The target is integration host factor from Eggerthellaceae, or possibly one domain of it.

Target sequence: MSARKARAALKVRIKIGEVFVADAMAHPDAQDMRVKQFIMAFPGFGCARAEAVMRAAKIAETRRVRSLGTRQRSRLVEILAQG

The binder is a nanobody, numbered sequentially along its chain rather than by an antibody scheme.

Starting sequence: QVQLVESGGGLVQAGGSLRLSCAASGLNFILFGMGWFRQAPGKEREFVAAITRVGRTYYADSVKGRFTISRDNSKNTQYLQMNSLKPEDTAVYYCAATLSSDPTNPSAVNYWGQGTQVTVSS

Folding the sequences together gives this model.
């Protein structure tokens, strides 16, 4: 399966509730995703809301999930969880 | 801040029923699996029931057929209907919220309620 198809499959699994936030962040197929695209995979997170999350977590627009440090990952999970 | 507030506990005779509720605030409820754990004096906290984001349910063997977990996403609330109660069900019941896909492990719970006492007399 190509990397593009694997990421799309993960996004679907996130949307339908098969993969939870913490497991999604650690998932191999998420690591090369842009952080904004990762956030938008969750229900209720469109473009504007994803941008607000990234600003709150101080994550630059071009960052990929693999580049997030431990503190940034925890902050992102917290912001997603507390909506 | 996140709050999980249990209600509906109390004293009931064996064979009776109780309905526990847990209202959540300060969290994006749709992203959480919800559950109940219980702890009797001198024992470790044990899994009772869980319900996923999409409504799939899990039960401890000791409560299957007697307890029913449900959730209402519009009210940010989960419920535990407890029927055919037995003295061994006596415990403090804790509401749990998790971002993990393993709802039975208390170490994976992200938020706990304060607990509500359920006492079943013979």
């Amino acid at each position: 399966m190509s990397a593009r198809k694997a990421r799309a499959a993960l996004k679907v699994r996130i949307k339908i509730g098969e993969v939870f936030v913490a497991d999604a962040m650690a998932h191999p197929d998420a690591q090369d995703m842009r952080v904004k695209q990762f956030i938008m995979a969750f229900p209720g997170f469109g473009c504007a809301r994803a941008e607000a999350v990234m600003r709150a977590a101080k994550i630059a627009e071009t960052r990929r999930v693999r580049s997030l440090g431990t503190r940034q990952r925890s902050r992102l999970v917290e912001i997603l969880a507390q909506g | 801040q996140v709050q999980l507030v249990e209600s509906g506990g109390g004293l009931v005779q064996a064979g009776g029923s109780l309905r526990l509720s847990c209202a959540a605030s300060g969290l994006n409820f749709i992203l959480f699996g919800m559950g109940w754990f219980r702890q009797a004096p001198g024992k470790e906290r044990e899994f009772v029931a869980a319900i996923t984001r999409v409504g799939r349910t899990y039960y401890a063997d000791s409560v299957k057929g007697r307890f029913t977990i449900s959730r209402d996403n519009s009210k940010n609330t989960q419920y535990l209907q407890m029927n055919s109660l037995k003295p061994e069900d006596t415990a403090v019941y804790y509401c749990a919220a998790t971002l993990s896909s393993d709802p039975t492990n208390p170490s994976a719970v992200n938020y706990w309620g304060q607990g509500t006492q359920v006492t079943v007399s013979s």

The target site spans the helix and loop residues from Lys15 to Asp23, a loop carrying Phe42, Pro43 and Phe45, and the C-terminal stretch from Val77 to Gly83. All structures and binding effects here are computed, and none has been tested experimentally.

Each variant is built on, and compared with, the best design so far, which I'll call the template. The first template is the starting nanobody, which has no reliable modeled placement on the target.

## Variant 1: S100T

S100T is flagged as a possible no-op for predicted affinity. The swap adds a methyl group in CDR3 while keeping the hydroxyl. Neither version docks convincingly, so there are no contacts to compare, and the template stays.

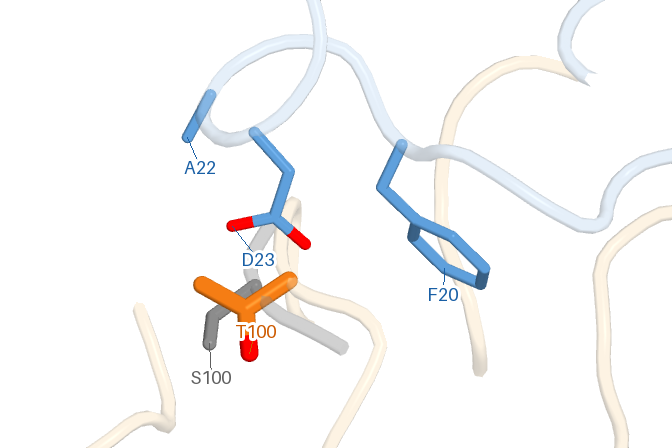
S100T near target Phe20, Ala22 and Asp23, with the old side chain gray, the new one orange and the target's residues blue. These views use one predicted model apiece and draw its polar contacts as dashes; the text follows the consensus of the predictions, so the two can differ.

## Variant 2: R53N + Y58N + S100T

Introducing R53N + Y58N + S100T is predicted to raise binding greatly. The nanobody now has a credible pose. In CDR2, Asn53 grazes target Ile16, Gly17, Phe20 and Pro43, while Asn58 makes no lasting contact. Thr100 brushes target Phe20, Ala22 and Asp23.

A small neutral residue may suit that mostly nonpolar patch better than a long, charged arginine. Still, neither CDR2 swap is tested alone, so the credit belongs to the set. All three go into the new template.

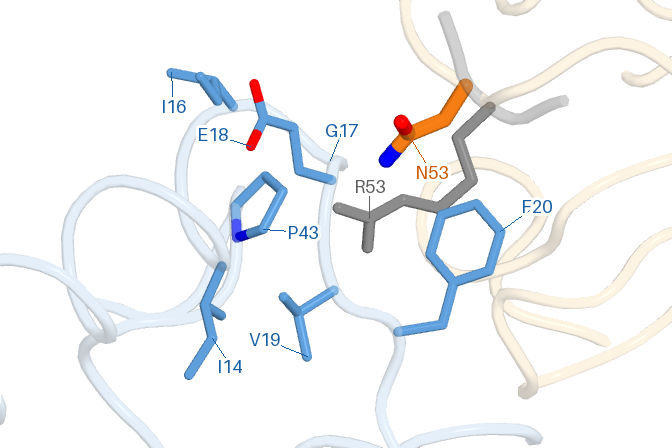
R53N with target Ile16, Gly17, Phe20 and Pro43 among the residues drawn.

## Variant 3: I30M + R56K + T98L

Modeling suggests that with I30M + R56K + T98L the binder loses affinity. Ile30 in CDR1 rests against target Pro43, a contact Met30 does not hold. Arg56 in CDR2 skims target Ile16 and Glu18, whereas Lys56 reaches only Glu18. Position 98 in CDR3 has no stable contact either way, but its neighbor Leu99 loses a backbone hydrogen bond to target Val21. Any of the swaps could be responsible, and none is kept.

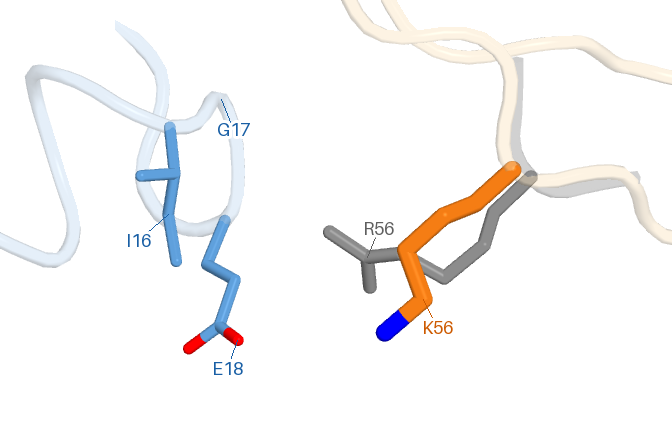
R56K beside target Ile16, Gly17 and Glu18.

## Variant 4: P103I

For the P103I variant, we'd expect binding on par with the template's. This CDR3 position does not engage the target as proline or as isoleucine, so the new hydrophobic side chain seems to have nothing to bury against. The template keeps Pro103.

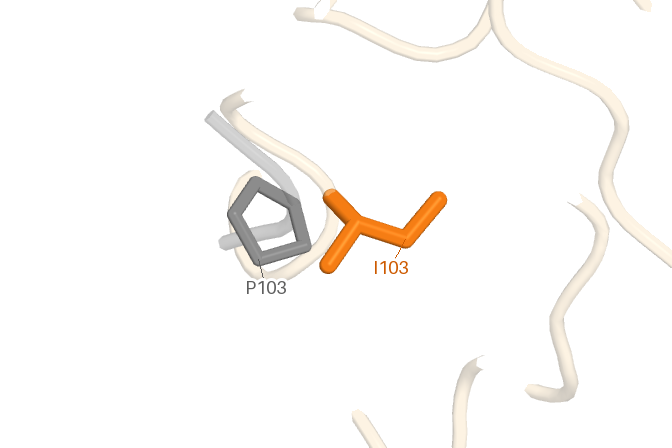
P103I, with no target residue close enough to draw.

## Variant 5: F32S

With F32S included, the binder is predicted to underperform the template. Phe32 in CDR1 lays its ring against target Ala81. Serine gives that up for a faint touch on target Phe20, and binder Leu99 also stops pressing on target Val21. The ring probably both covers a nonpolar spot and supports nearby packing, so it stays.

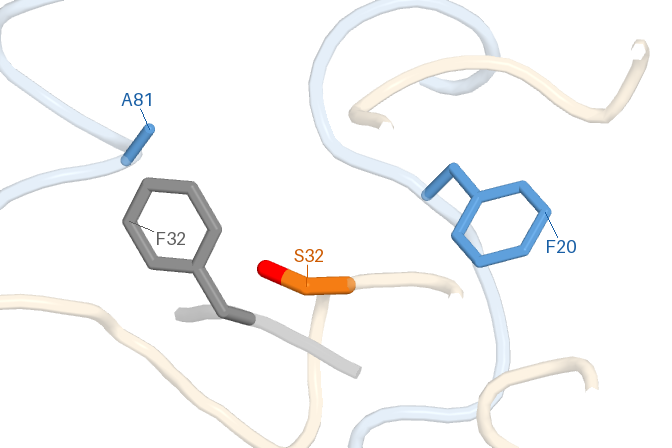
F32S with target Phe20 and Ala81.

## Variant 6: L99Y

L99Y is flagged for a possible large loss of predicted affinity. Leu99 in CDR3 makes backbone hydrogen bonds with target Val21 and Ala22, and its side chain sits against Val21. With tyrosine, the complex no longer models reliably. Backbone pairing needs a close approach, which a bulky ring may prevent. Leu99 is retained.

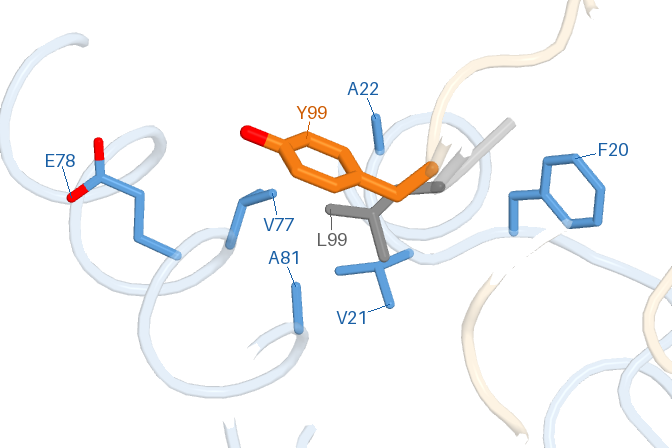
L99Y among target Phe20, Val21, Ala22, Val77, Glu78 and Ala81.

## Variant 7: F32Y

Introducing F32Y is expected to lower binding sharply. Tyrosine adds only a hydroxyl to the ring that meets target Ala81, yet no dependable pose remains. The extra group may be crowded or buried without a partner. Taken with the serine result, this suggests the position needs a purely nonpolar side chain of about phenylalanine's size, and the template is unchanged.

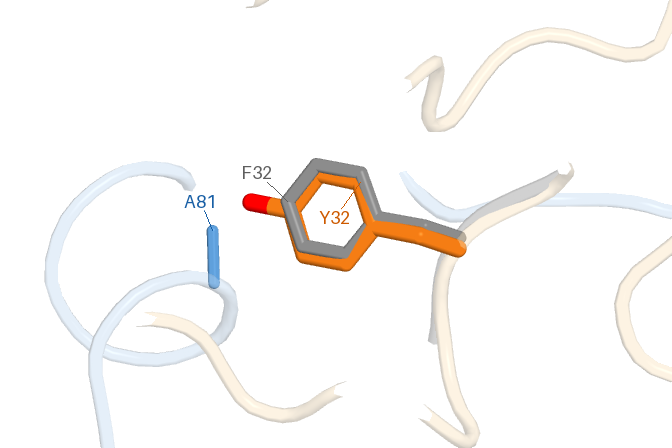
F32Y overlaid on the template's pose, next to target Ala81.

## Variant 8: D102G

Modeling suggests that D102G costs the binder much of its affinity. Asp102 in CDR3 only grazes target Asp23, but the glycine variant has no settled placement. So faint a contact doesn't explain the drop. Glycine may loosen the loop that presents Leu99 and Ser101 to the target. Asp102 stays.

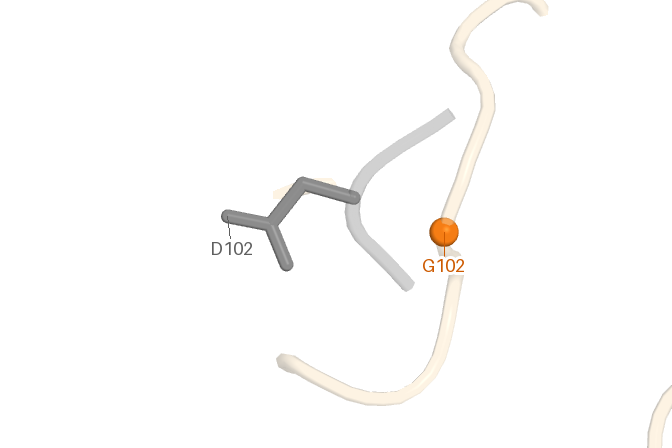
D102G, with no target residue within drawing range.

## Variant 9: N28Y

For the N28Y variant, we'd expect weaker binding than the template's. Asn28 in CDR1 nestles against target Ala81 and shares a backbone hydrogen bond with it. Tyr28 keeps that bond, lies against target Phe45, Arg49, Leu80, Gln82 and Gly83, and hydrogen-bonds to Arg49.

Elsewhere, though, target Gln82 loses its packing with framework Val2 and its hydrogen bond with binder Tyr111. The ring seems to buy local contacts at the expense of more useful ones, and the swap is dropped.

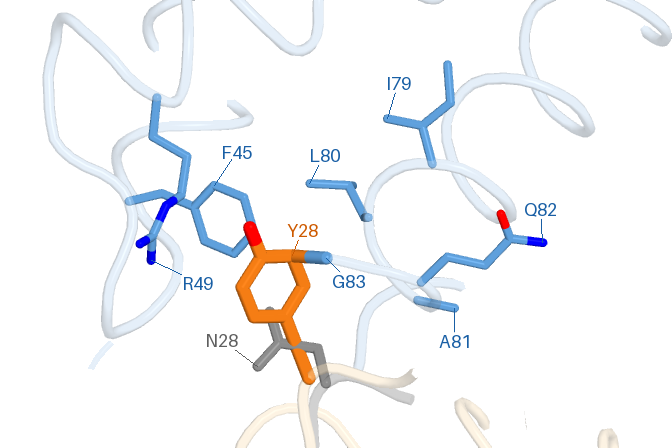
N28Y with target Phe45, Arg49 and the stretch from Ile79 to Gly83.

## Variant 10: T98L

With T98L on its own, the binder is predicted to fall far behind the template. Thr98 has no persistent target contact, yet leucine leaves the docking uncertain. The contacts offer no explanation, although a small, beta-branched residue might help position the backbone of Leu99 next door. Thr98 stays.

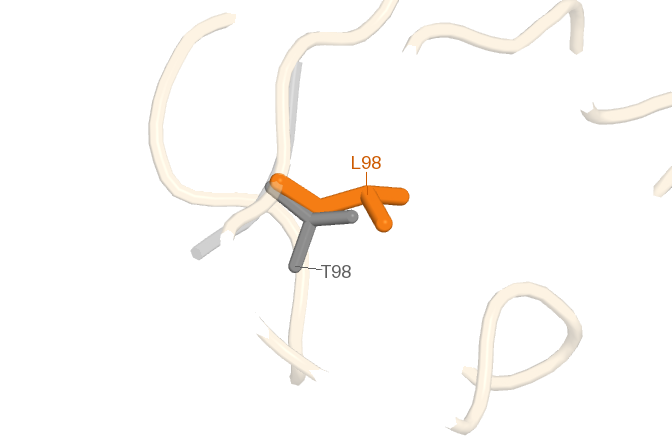
T98L overlaid on the template's pose, with no target residue near enough to show.

## Variant 11: I30L + L99E + S101N

I30L + L99E + S101N is flagged for a possible steep fall in predicted affinity. In the template, Ile30 meets target Pro43, and Leu99 pairs with the backbone of target Val21 and Ala22. Ser101 in CDR3 hydrogen-bonds to the backbone of target Glu18, and to Asp23 through both its side chain and its backbone.

The variant yields no trustworthy pose. Putting a charge against nonpolar Val21 and replacing a well-connected serine are both plausible causes, but they can't be separated from each other or from I30L. None carries forward.

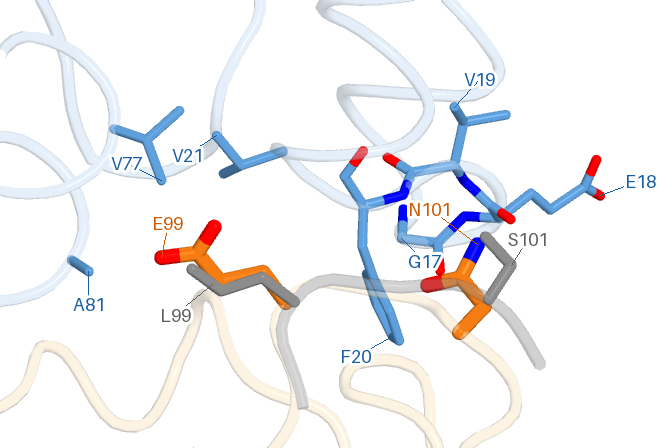
L99E + S101N overlaid on the template's pose, with target Gly17 to Val21, Val77 and Ala81.

## Variant 12: L31N

Introducing L31N is predicted to cut binding severely. Leu31 in CDR1 tucks into a hydrophobic cluster of target Val21, Phe42, Phe45 and Leu80, and with asparagine the pose becomes unreliable. The two side chains are similar in size, so polarity is the likely problem: an amide gives up water on burial and finds little to bond with here. Leu31 remains.

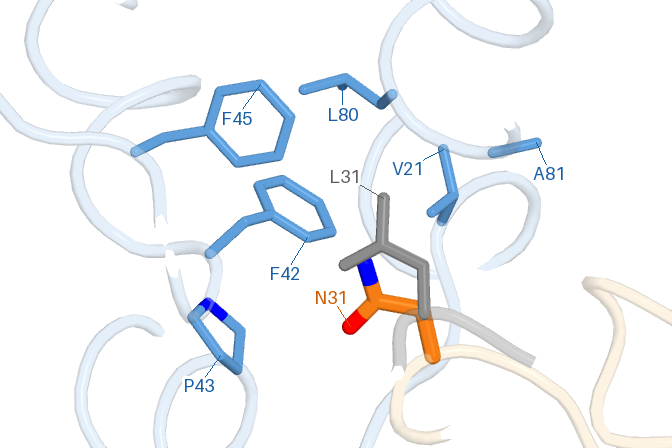
L31N amid target Val21, Phe42, Pro43, Phe45, Leu80 and Ala81.

## Variant 13: L27P

Modeling suggests that the binder loses affinity upon L27P. Leu27 in CDR1 lightly touches target Ala81 and Gln82. Pro27 holds neither contact, and the nanobody docks differently. Proline restricts the backbone, which may reshape the loop just before Asn28. The template keeps its leucine.

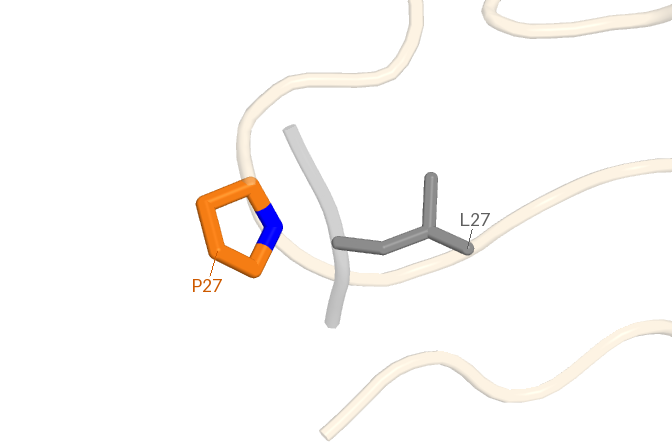
L27P with the template overlaid on the variant's pose and no target residue close enough to draw.

## Variant 14: G26S + L27F + T100I

For the G26S + L27F + T100I variant, we'd expect much weaker binding than the template's. All three original residues make only glancing contacts: Gly26 in CDR1 with target Gln82, Leu27 with Ala81 and Gln82, and Thr100 with Phe20, Ala22 and Asp23. Each swap adds bulk, and together they leave no convincing pose. Crowding or altered loop shape could be at work, but no single swap can be blamed. The set is discarded.

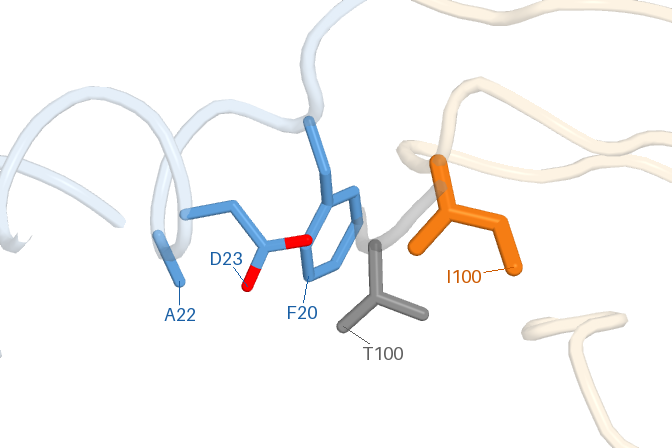
T100I beside target Phe20, Ala22 and Asp23.

## Variant 15: N110H

With N110H included, the binder is predicted to outbind the template. Asn110 in CDR3 has no stable contact, whereas His110 leans on target Glu78 and hydrogen-bonds to it. Neighboring Tyr111 gains a hydrogen bond to Glu78 as well. The imidazole likely offers the reach and donor geometry that this carboxylate needs. This becomes the template.

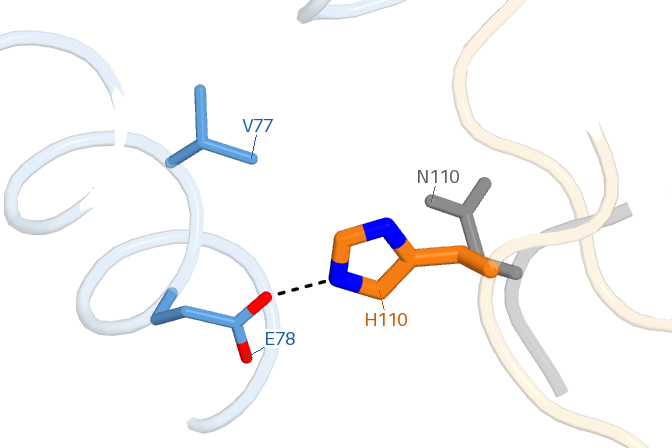
N110H with target Val77 and Glu78.

## Variant 16: T98L

T98L, now on the His110 template, is flagged for a possible loss of predicted affinity. Leucine just reaches target Phe20, where threonine makes no regular contact, but that touch doesn't account for the result. Every variant containing this swap fares worse, which points to a structural role for Thr98. It stays again.

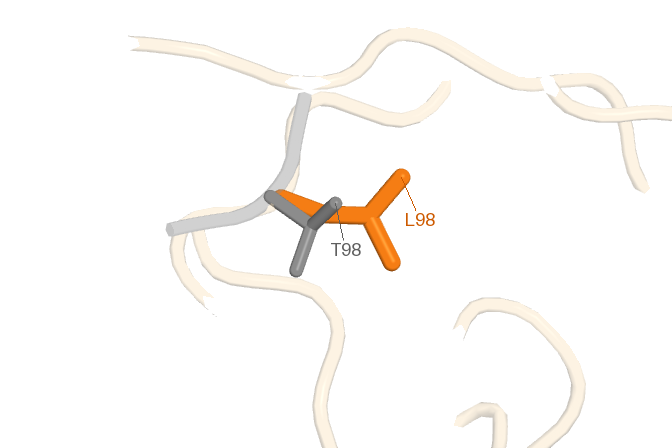
T98L in the His110 background, with no target residue close enough to draw.

## Variant 17: Y111K

Introducing Y111K is expected to lower binding substantially. Tyr111 in CDR3 hydrogen-bonds to target Glu78 and Gln82. Lysine might look like a natural partner for a glutamate, but it forms no lasting contact. His110 also loses its bond to Glu78, and Val2 comes away from Gln82. The rigid ring probably organizes this corner in a way a flexible chain cannot, so Tyr111 is kept.

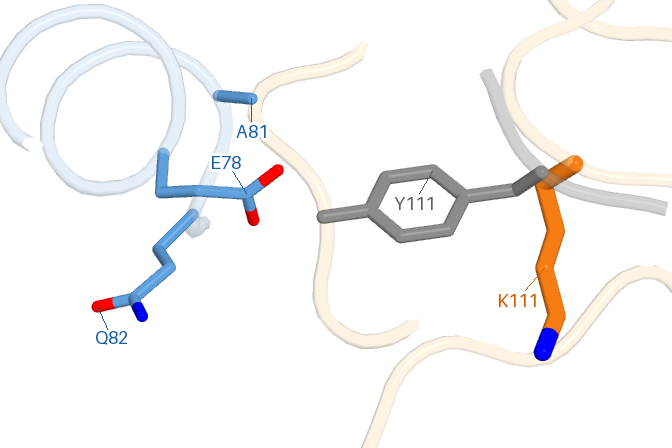
Y111K near target Glu78, Ala81 and Gln82.

## Variant 18: G33Q

Modeling suggests that upon G33Q the binder gains a great deal of affinity. Gly33 in CDR1 only skims target Phe20, while glutamine lays a side chain against the ring. In CDR2, Asn53 now also settles onto Phe20, and Arg56 gains a hydrogen bond to the backbone of target Ile16. Glutamine appears to fill a gap and draw CDR2 into closer contact. The swap is carried forward.

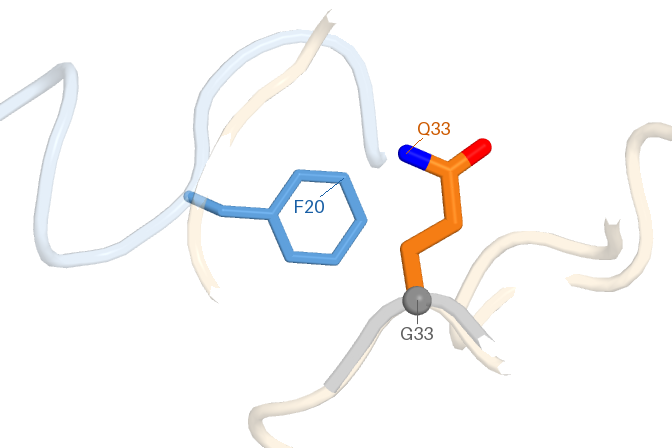
G33Q next to target Phe20.

## What the target wants

The best design is variant 18, which carries G33Q + R53N + Y58N + S100T + N110H. It has a confidently modeled interface and is predicted to bind far better than the start.

Final sequence: QVQLVESGGGLVQAGGSLRLSCAASGLNFILFQMGWFRQAPGKEREFVAAITNVGRTNYADSVKGRFTISRDNSKNTQYLQMNSLKPEDTAVYYCAATLTSDPTNPSAVHYWGQGTQVTVSS

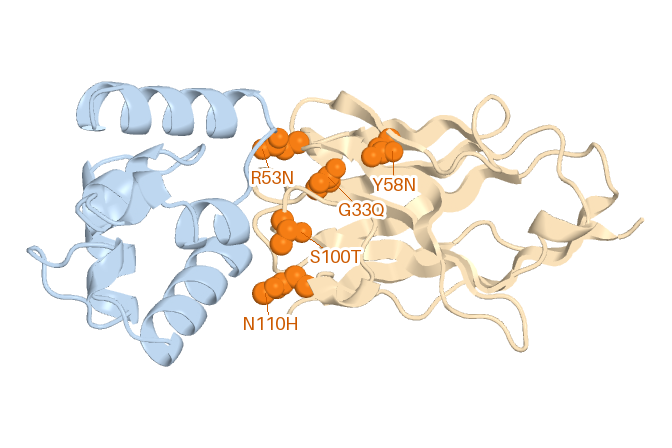
The whole final complex, with the target pale blue, the binder pale orange and the side chains that differ from the start as orange spheres.

The predictions favor a nonpolar center supplied by CDR1: Leu31 against target Phe42, Phe45 and Leu80, Phe32 on Ala81, and Ile30 on Pro43. They also favor covering target Phe20, here with binder Gln33, Thr52 and Asn53. Beside these, Val54 lies against target Ile16 and Gly17, and Arg56 bonds to the Ile16 backbone.

Around that center, the models prefer well-placed hydrogen bonds. Binder Leu99 pairs with the backbone of target Ala22, Ser101 bonds to Asp23, and compact Asn28 pairs with the backbone of Ala81. Target Glu78 suits the ring-borne donors of His110 and Tyr111, while Gln82 is held by Tyr111 and Val2.

The predictions argue against polar replacements at binder positions 31 and 32, bulky rings at 28 and 99, proline at 27 and lysine at 111. They also favor leaving Thr98 and Asp102 alone, although both make little or no contact. Added contacts seem to help most when the existing ones around them survive.